The starting design was a 92-residue minibinder directed at an SRPBCC domain-containing protein from Actinomycetes. It lay with its last strands and adjoining loops across target strands, loops and a helical stretch. All structures and effects on binding described here came from computational prediction, not from experiment.

Target sequence: MTGITADGIEIDRFFEASPAEVFEAWTTPQHFARWFGGNTIEVPLDQLDFAPEIEGTWKATMVLPDGNTINWAGDFLEIVPNERFVFTLTDNPAEPQRAAVVVTLAPANEDGVDGTLIHFSQETPGFAPDQQAAALAGWQGFLDDLLPGQA

Starting binder sequence: SRDLEVEVRRIPGEGDEPDLLEVRVRWPDGEEDVVAASLTSDEVVVTILYDEELDVVYVMVLIGDKLILYVFREGRTPYAFYFNAENVTPPQ

Structure prediction before any mutation:
Amino acid sequence: MTGITADGIEIDRFFEASPAEVFEAWTTPQHFARWFGGNTIEVPLDQLDFAPEIEGTWKATMVLPDGNTINWAGDFLEIVPNERFVFTLTDNPAEPQRAAVVVTLAPANEDGVDGTLIHFSQETPGFAPDQQAAALAGWQGFLDDLLPGQA
Amino acid sequence: SRDLEVEVRRIPGEGDEPDLLEVRVRWPDGEEDVVAASLTSDEVVVTILYDEELDVVYVMVLIGDKLILYVFREGRTPYAFYFNAENVTPPQ
Repeated sequence: MTGITADGIEIDRFFEASPAEVFEAWTTPQHFARWFGGNTIEVPLDQLDFAPEIEGTWKATMVLPDGNTINWAGDFLEIVPNERFVFTLTDNPAEPQRAAVVVTLAPANEDGVDGTLIHFSQETPGFAPDQQAAALAGWQGFLDDLLPGQA
Repeated sequence: SRDLEVEVRRIPGEGDEPDLLEVRVRWPDGEEDVVAASLTSDEVVVTILYDEELDVVYVMVLIGDKLILYVFREGRTPYAFYFNAENVTPPQ
């Protein structure tokens, strides 16, 4: 179910691609850098440190339109190939508390088309309602660009 | 034919609710996209940038210690990033 909950945001979304293709789009640095900025905000590969493995970390630089940067960081907490992964993210690398994102993938068929149903959730403690709405819309926008040729 | 238009306005809040900053983009085909943010501070700066190659409107809104980057693309739902302004690093 896609929407805003008491504890965060949730997205259910179908992709016409295998679970392995969806998982690879999320966990391969070159693919991640392409869609994480929604193809509208630069995420330079030479400043991406992305180790999607249990106890791995990640760092990414997001270059804003005015040339300022945001320095994202997080940890990978769970990785089950083609099925599930859990990571954290923050725009303050010194911050000890970090919100979790959970993504699960399952094979699915919608209207005779084989693909993958994802369930995405992100904790949003302390978010105002407009922040939750923006985060929901933002992730949906990024997911529009997750797979090349699928908009 | 119509041009691309961006409008920013303050909408008074009701009761104890803060005022809203509304950003409205009207595309050449007449479709509109609208976003809003709560004005929790009197310190507000709005910057509007247009990328002609990507056909993307960026609206950066600084409200006190928060920076919001709105991204508008014709035919797609606008999205936003919320940052703490102190975490934004100036260019080298």

On the binder's seventh strand, Tyr79, Phe81 and Phe83 faced a largely nonpolar surface that included target Ile41, Met62, Ile70, Trp72 and Phe142. Neighbouring strands covered target Thr40 and Leu64 to Asp66. On one side, binder Arg73 and Arg76 paired with target Asp145; on the other, the binder's tail ran along target Gly67 to Asn71.

The first mutant combined Tyr58 to Gln, on the fifth strand, with Arg76 to Ser, in a loop. Its predicted interface was worse than that of the starting design. Tyr58 had hydrogen-bonded to the backbone of target Thr40 and packed against Thr40 and Pro65, whereas Gln kept only Pro65. Ser76 lost the salt bridge to target Asp145, and binder Tyr79 lost its hydrogen bonds to target Gly37 and Thr40. Either replacement could have been responsible, and both were dropped.

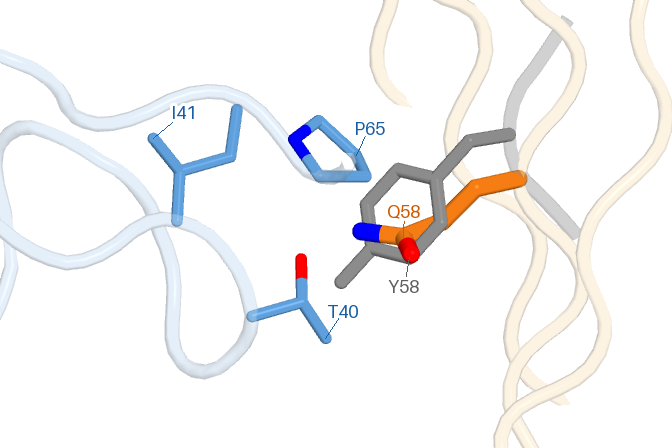
Tyr58 to Gln beside target Thr40, Ile41 and Pro65, with the old side chain gray, the new one orange and target residues blue. In every panel, a dashed line is a polar contact in that particular model; the discussion ignores those that don't recur across predictions.

With Met60 to Gln, also on the fifth strand, the binder was expected to bind about as well as before. Packing against target Leu64 and Asp66 gave way to a hydrogen bond with Asp66, while binder Asn87 lost touch with target Asp91. The new polar contact may have offset these losses, but Met60 was retained.

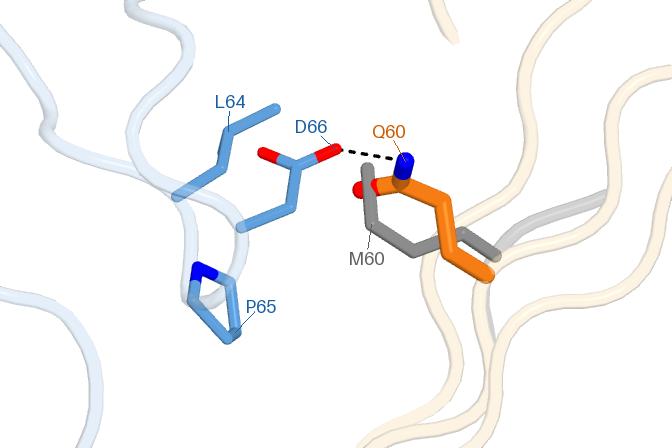
Met60 to Gln beside target Leu64, Pro65 and Asp66.

The computed effect of Arg76 to Asp on binding was a large reduction. The mutant could not be placed reliably on the target, so its contacts were unknown. A carboxylate in place of the arginine that had paired with target Asp145 would probably have been repelled by that residue and the adjacent Asp144. Arg76 was kept.

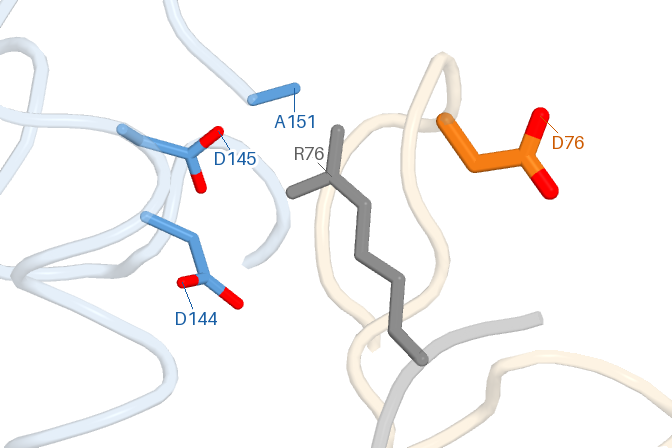
Arg76 to Asp, laid onto the earlier design's pose, near target Asp144, Asp145 and Ala151.

The Lys66 to Met mutant, altered on the sixth strand, was predicted to bind far worse. It too lacked a dependable binding arrangement. Binder Lys66 had only grazed target Gln131, so its contacts did not explain so large an effect. The lysine stayed.

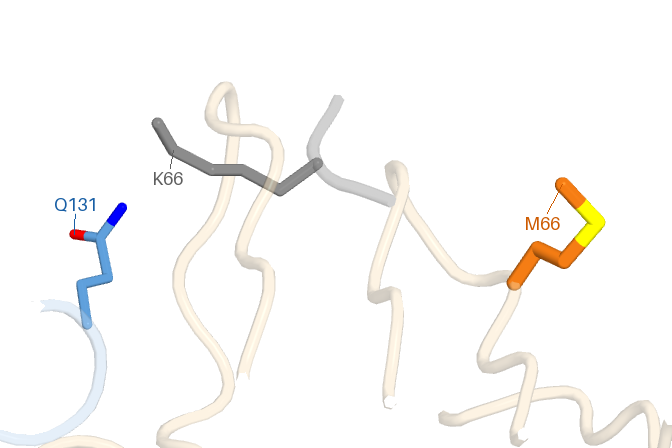
Lys66 to Met, laid onto the earlier design's pose, near target Gln131.

Arg2 to Pro, near the N terminus, together with Phe81 to Leu, on the seventh strand, strengthened predicted binding. Neither residue at position 2 made lasting contact with the target, and Leu81 packed against target Ile41, Met62 and Phe142 as Phe had. Binder Ala80 gained packing on target Ala134 and a backbone hydrogen bond with Gly138, while binder Val56 drew away from target Thr40. The smaller leucine may have let the strand settle against the helix, although the replacements were not tested separately. Both were carried forward in the new best design.

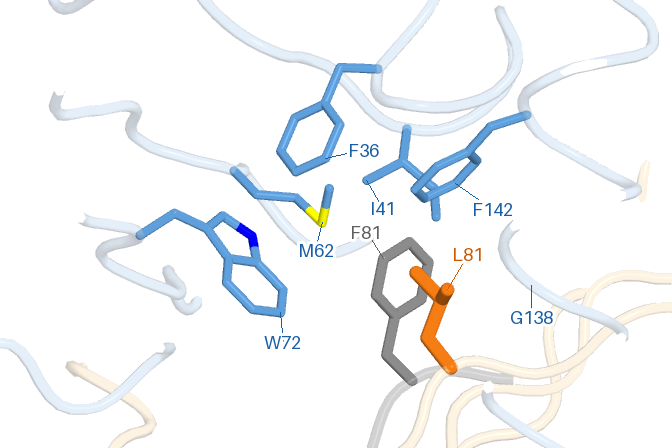
Phe81 to Leu among target Phe36, Ile41, Met62, Trp72, Gly138 and Phe142.

With Phe83 to Ala, on the same strand, and Asn87 to Val, in the following loop, the modelled interface was far worse than that of the best design so far. Phe83 had spanned target Met62, Leu64, Ile70 and Trp72, of which Ala reached only Ile70. Val87 gave up the hydrogen bond to target Asp91 and the packing on Asp91 and Asn92, merely brushing Thr69. Binder Val88 also left target Ile70. Lost nonpolar burial and lost polar contact could both have contributed, and the pair was discarded.

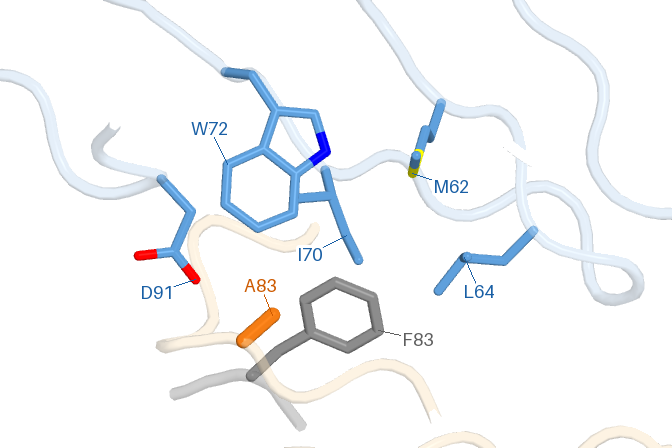
Phe83 to Ala among target Met62, Leu64, Ile70, Trp72 and Asp91.

With Leu81 to Gln, the binder was expected to hold the target less tightly. Gln kept the contact with target Phe142 but not those with Ile41 and Met62, and binder Tyr79 no longer packed on Phe142. A polar amide was presumably a poor match for these hydrophobic side chains, and Leu81 remained.

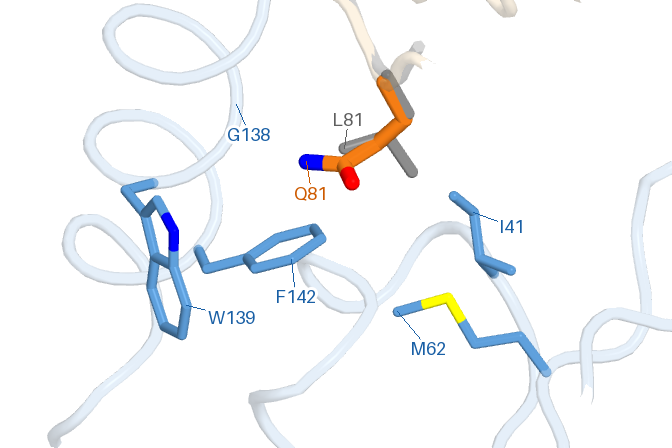
Leu81 to Gln among target Ile41, Met62, Gly138, Trp139 and Phe142.

Asn87 to Tyr reduced computed binding relative to the best design so far. Asn had hydrogen-bonded to target Asp91 and packed on Asp91 and Asn92; Tyr bonded to and packed on Asn92 alone. Renewed contact between binder Val56 and target Thr40 did not make up the difference. The compact amide may have fitted this polar loop better than a bulky ring, and it was retained.

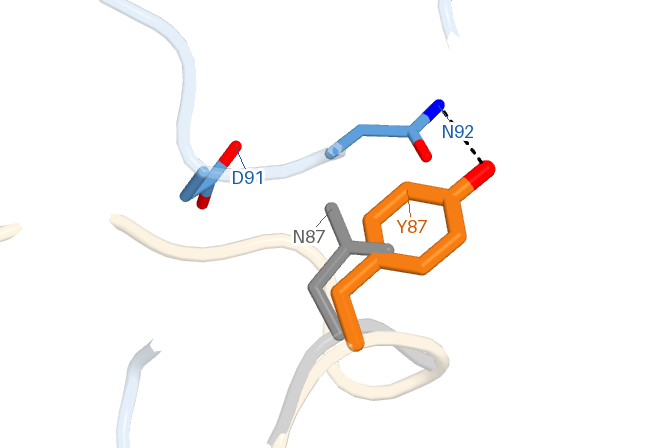
Asn87 to Tyr beside target Asp91 and Asn92.

The mutant carrying Arg76 to Thr and Phe83 to Tyr was modelled as binding far worse. Thr76 lost the salt bridge, which in the best design so far was made with target Asp144. Tyr83 kept target Leu64 and Ile70 but exchanged Met62 and Trp72 for Asp91, perhaps because its hydroxyl favored more polar surroundings. Binder Tyr79 and Val88 also lost packing on target Ala137 and Ile70, respectively. The share of each replacement was unresolved, and neither was kept.

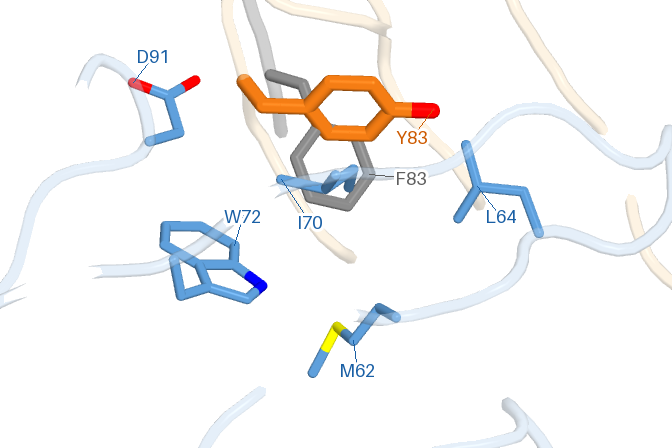
Phe83 to Tyr among target Met62, Leu64, Ile70, Trp72 and Asp91.

Leu81 to Asn weakened predicted binding. Like Gln, Asn touched target Phe142 but lost Ile41 and Met62. That two amides of different length behaved alike suggested a need for nonpolar character at this position, and the leucine was again kept.

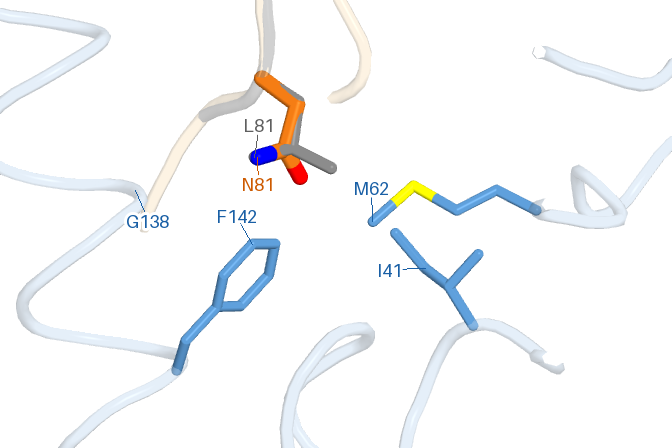
Leu81 to Asn among target Ile41, Met62, Gly138 and Phe142.

For Leu67 to Lys, on the sixth strand, the computed interface was poorer than that of the best design so far. Leu had lightly touched target Leu64, and Lys came no closer to target Asn68. The clearer changes lay in the binder's tail, where Asn87 lost its hydrogen bond to target Asp91, Val88 its packing on Ile70, and Thr89 its backbone bond with Thr69. Leu67 may therefore have helped to position the tail, and it was left in place.

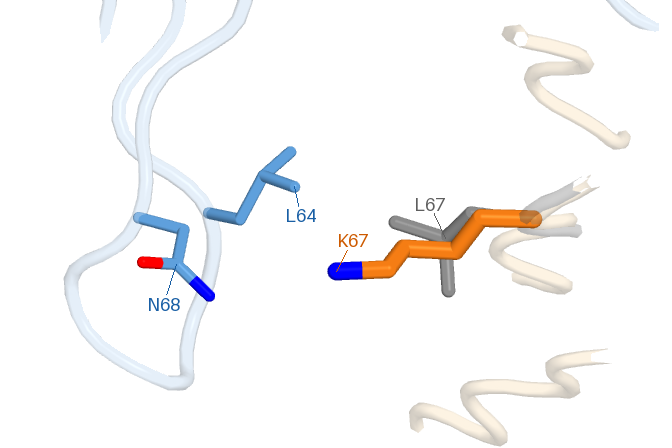
Leu67 to Lys near target Leu64 and Asn68.

With Ala80 to Ser, on the seventh strand, the binder was expected to bind more tightly. Ala had packed on target Ala134 and shared a backbone hydrogen bond with Gly138. Ser instead hydrogen-bonded to the backbone of Ala134, while binder Tyr79 lost contact with target Ala137. A small hydroxyl probably suited this spot because it could reach the helix backbone without crowding it. This mutant became the best design so far.

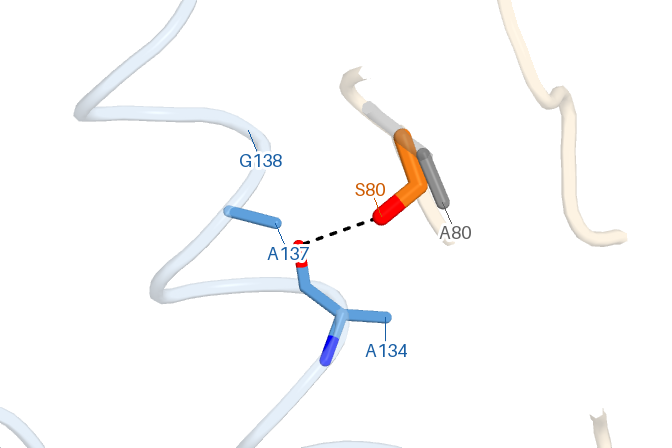
Ala80 to Ser beside target Ala134, Ala137 and Gly138.

The predicted effect of Val56 to Tyr, on the fifth strand, was a reduction in binding. Tyr packed on target Thr40, which Val had only skimmed, and binder Val71 also gained contact with Thr40. Binder Arg73 acquired a salt bridge to target Asp144 but lost its hydrogen bond to the Gly38 backbone. The ring may have disturbed the fit around this target loop, though the contacts gave no clear explanation. Val56 was retained.

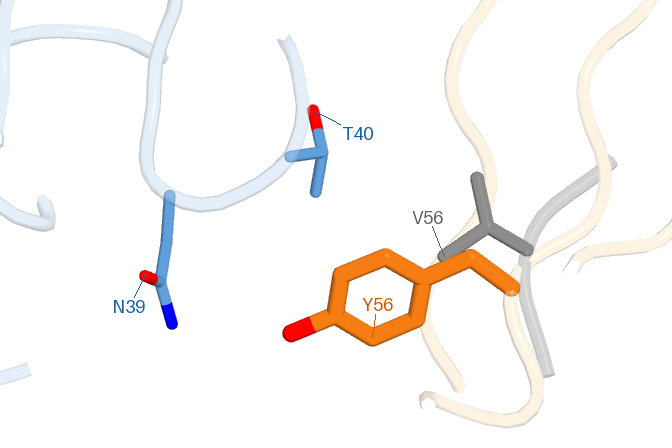
Val56 to Tyr beside target Asn39 and Thr40.

The mutant combining Leu81 to Gln with Phe83 to Leu was computed to bind far worse. Gln81 lost target Ile41 while keeping Met62 and Phe142, and Leu83 lost target Leu64 while keeping Ile70 and Trp72. Binder Val71 and Tyr82 gained packing on target Thr40 and Asp130, respectively. Gln81 alone had been less damaging in an earlier background, suggesting that the smaller residue at 83 added to the cost. Both replacements were dropped.

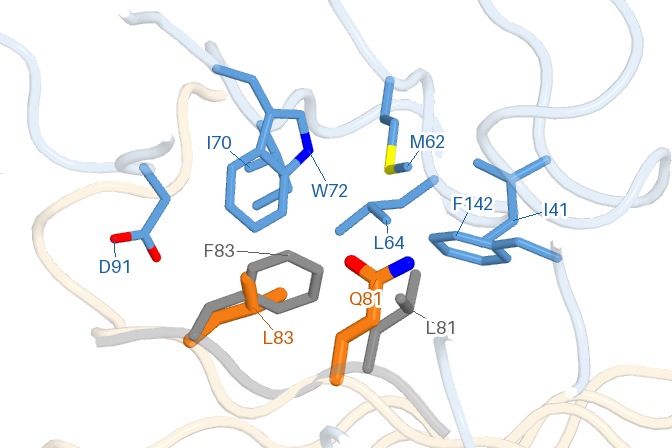
Leu81 to Gln and Phe83 to Leu among target Ile41, Met62, Leu64, Ile70, Trp72, Asp91 and Phe142.

Lys66 to Thr together with Tyr79 to Ile greatly weakened predicted binding. No reliable placement on the target emerged. Tyr79 had hydrogen-bonded to target Thr40 and lain against Gly138, Gly141 and Phe142, a role for which Ile lacked both the hydroxyl and the flat ring. However, replacing binder Lys66 alone had been similarly damaging despite its slight contact with target Gln131, so the loss could not be assigned to Ile79. Neither replacement was adopted.

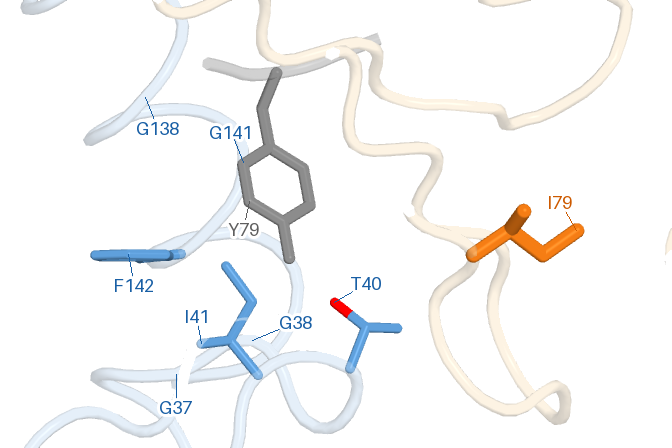
Tyr79 to Ile, laid onto the earlier design's pose, near target Gly37, Thr40, Gly138, Gly141 and Phe142.

With Tyr58 to Glu and Phe83 to Lys, the modelled interface fell far below that of the best design so far. The binder shifted on the target. Glu58 still packed on target Pro65 and hydrogen-bonded to Thr40, though no longer to its backbone. Lys83 left target Leu64 and Trp72, packing on Thr69 and Ile70 and bonding to the Thr69 backbone. Binder Arg73 traded target Gly38 for Asn39 and Gly141, and binder Tyr79 lost its bond to Thr40. A charge at the hydrophobic patch plausibly prompted the shift, but Glu58 may have contributed. The pair was discarded.

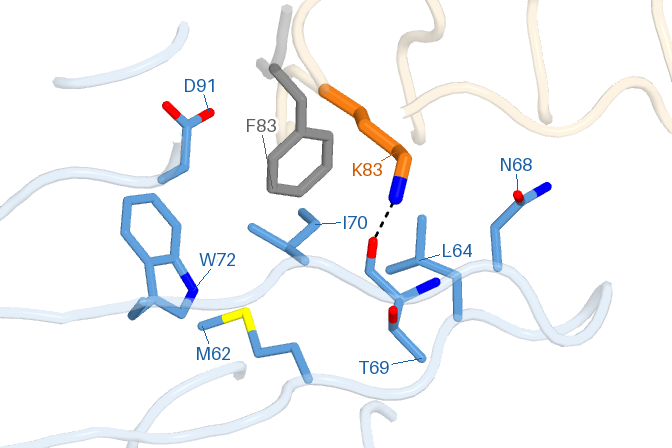
Phe83 to Lys among target Met62, Leu64, Thr69, Ile70 and Trp72.

With Pro91 to Ala, in the tail, the binder was expected to grip the target more firmly. Pro had packed on target Gly67 and Asn68; Ala kept Gly67 and hydrogen-bonded to Asn68 through its backbone. Unlike proline, alanine has a backbone NH and more conformational freedom, either of which may have allowed this bond. Binder Arg73 also gained a salt bridge to target Asp144, and binder Phe83 exchanged target Leu64 for Asp91. The replacement was kept.

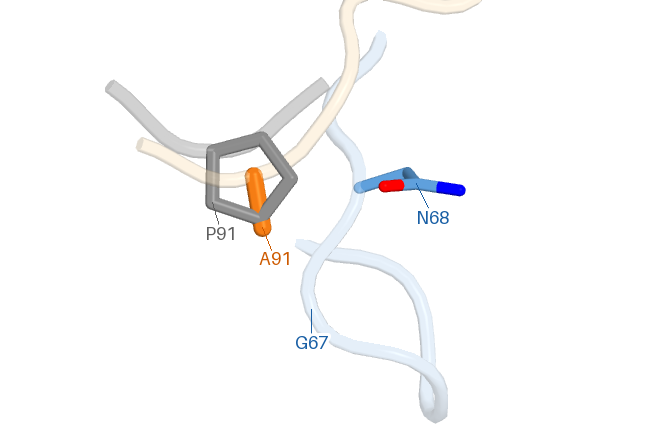
Pro91 to Ala beside target Gly67 and Asn68.

This last mutant was the best design overall, carrying Arg2 to Pro, Ala80 to Ser, Phe81 to Leu and Pro91 to Ala. It was predicted to bind far better than the starting design, with a confidently modelled interface in which Ser80 bonded to the backbone of both target Ala134 and Gly138.

Final binder sequence: SPDLEVEVRRIPGEGDEPDLLEVRVRWPDGEEDVVAASLTSDEVVVTILYDEELDVVYVMVLIGDKLILYVFREGRTPYSLYFNAENVTPAQ

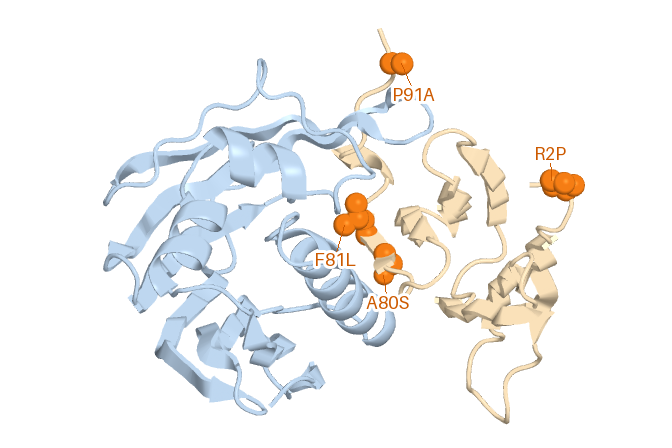
The final complex, with the target pale blue, the binder pale orange and side chains differing from the start as orange spheres.

Overall, the predictions favored a hydrophobic center on the binder's seventh strand, with Leu81 against target Ile41, Met62 and Phe142, and Phe83 against target Ile70 and Trp72. Around it, they favored a small hydroxyl at binder position 80 for the helix backbone, a positive charge at 76 for target Asp144 and Asp145, Asn87 for target Asp91, and Ala rather than Pro at 91 for target Asn68. Binder Tyr58 and Tyr79 supplied rings and hydrogen bonds around target Thr40, while position 60 tolerated either Met or Gln. The evidence for Tyr58, Tyr79 and Phe83 came only from paired replacements and was less certain.

The predictions disfavored amides at binder position 81, an acid at 76, and tyrosine at 56 or 87, and every mutant that replaced Phe83 fared far worse. They also argued against replacing binder Lys66 or putting lysine at 67, although neither position made much direct contact with the target.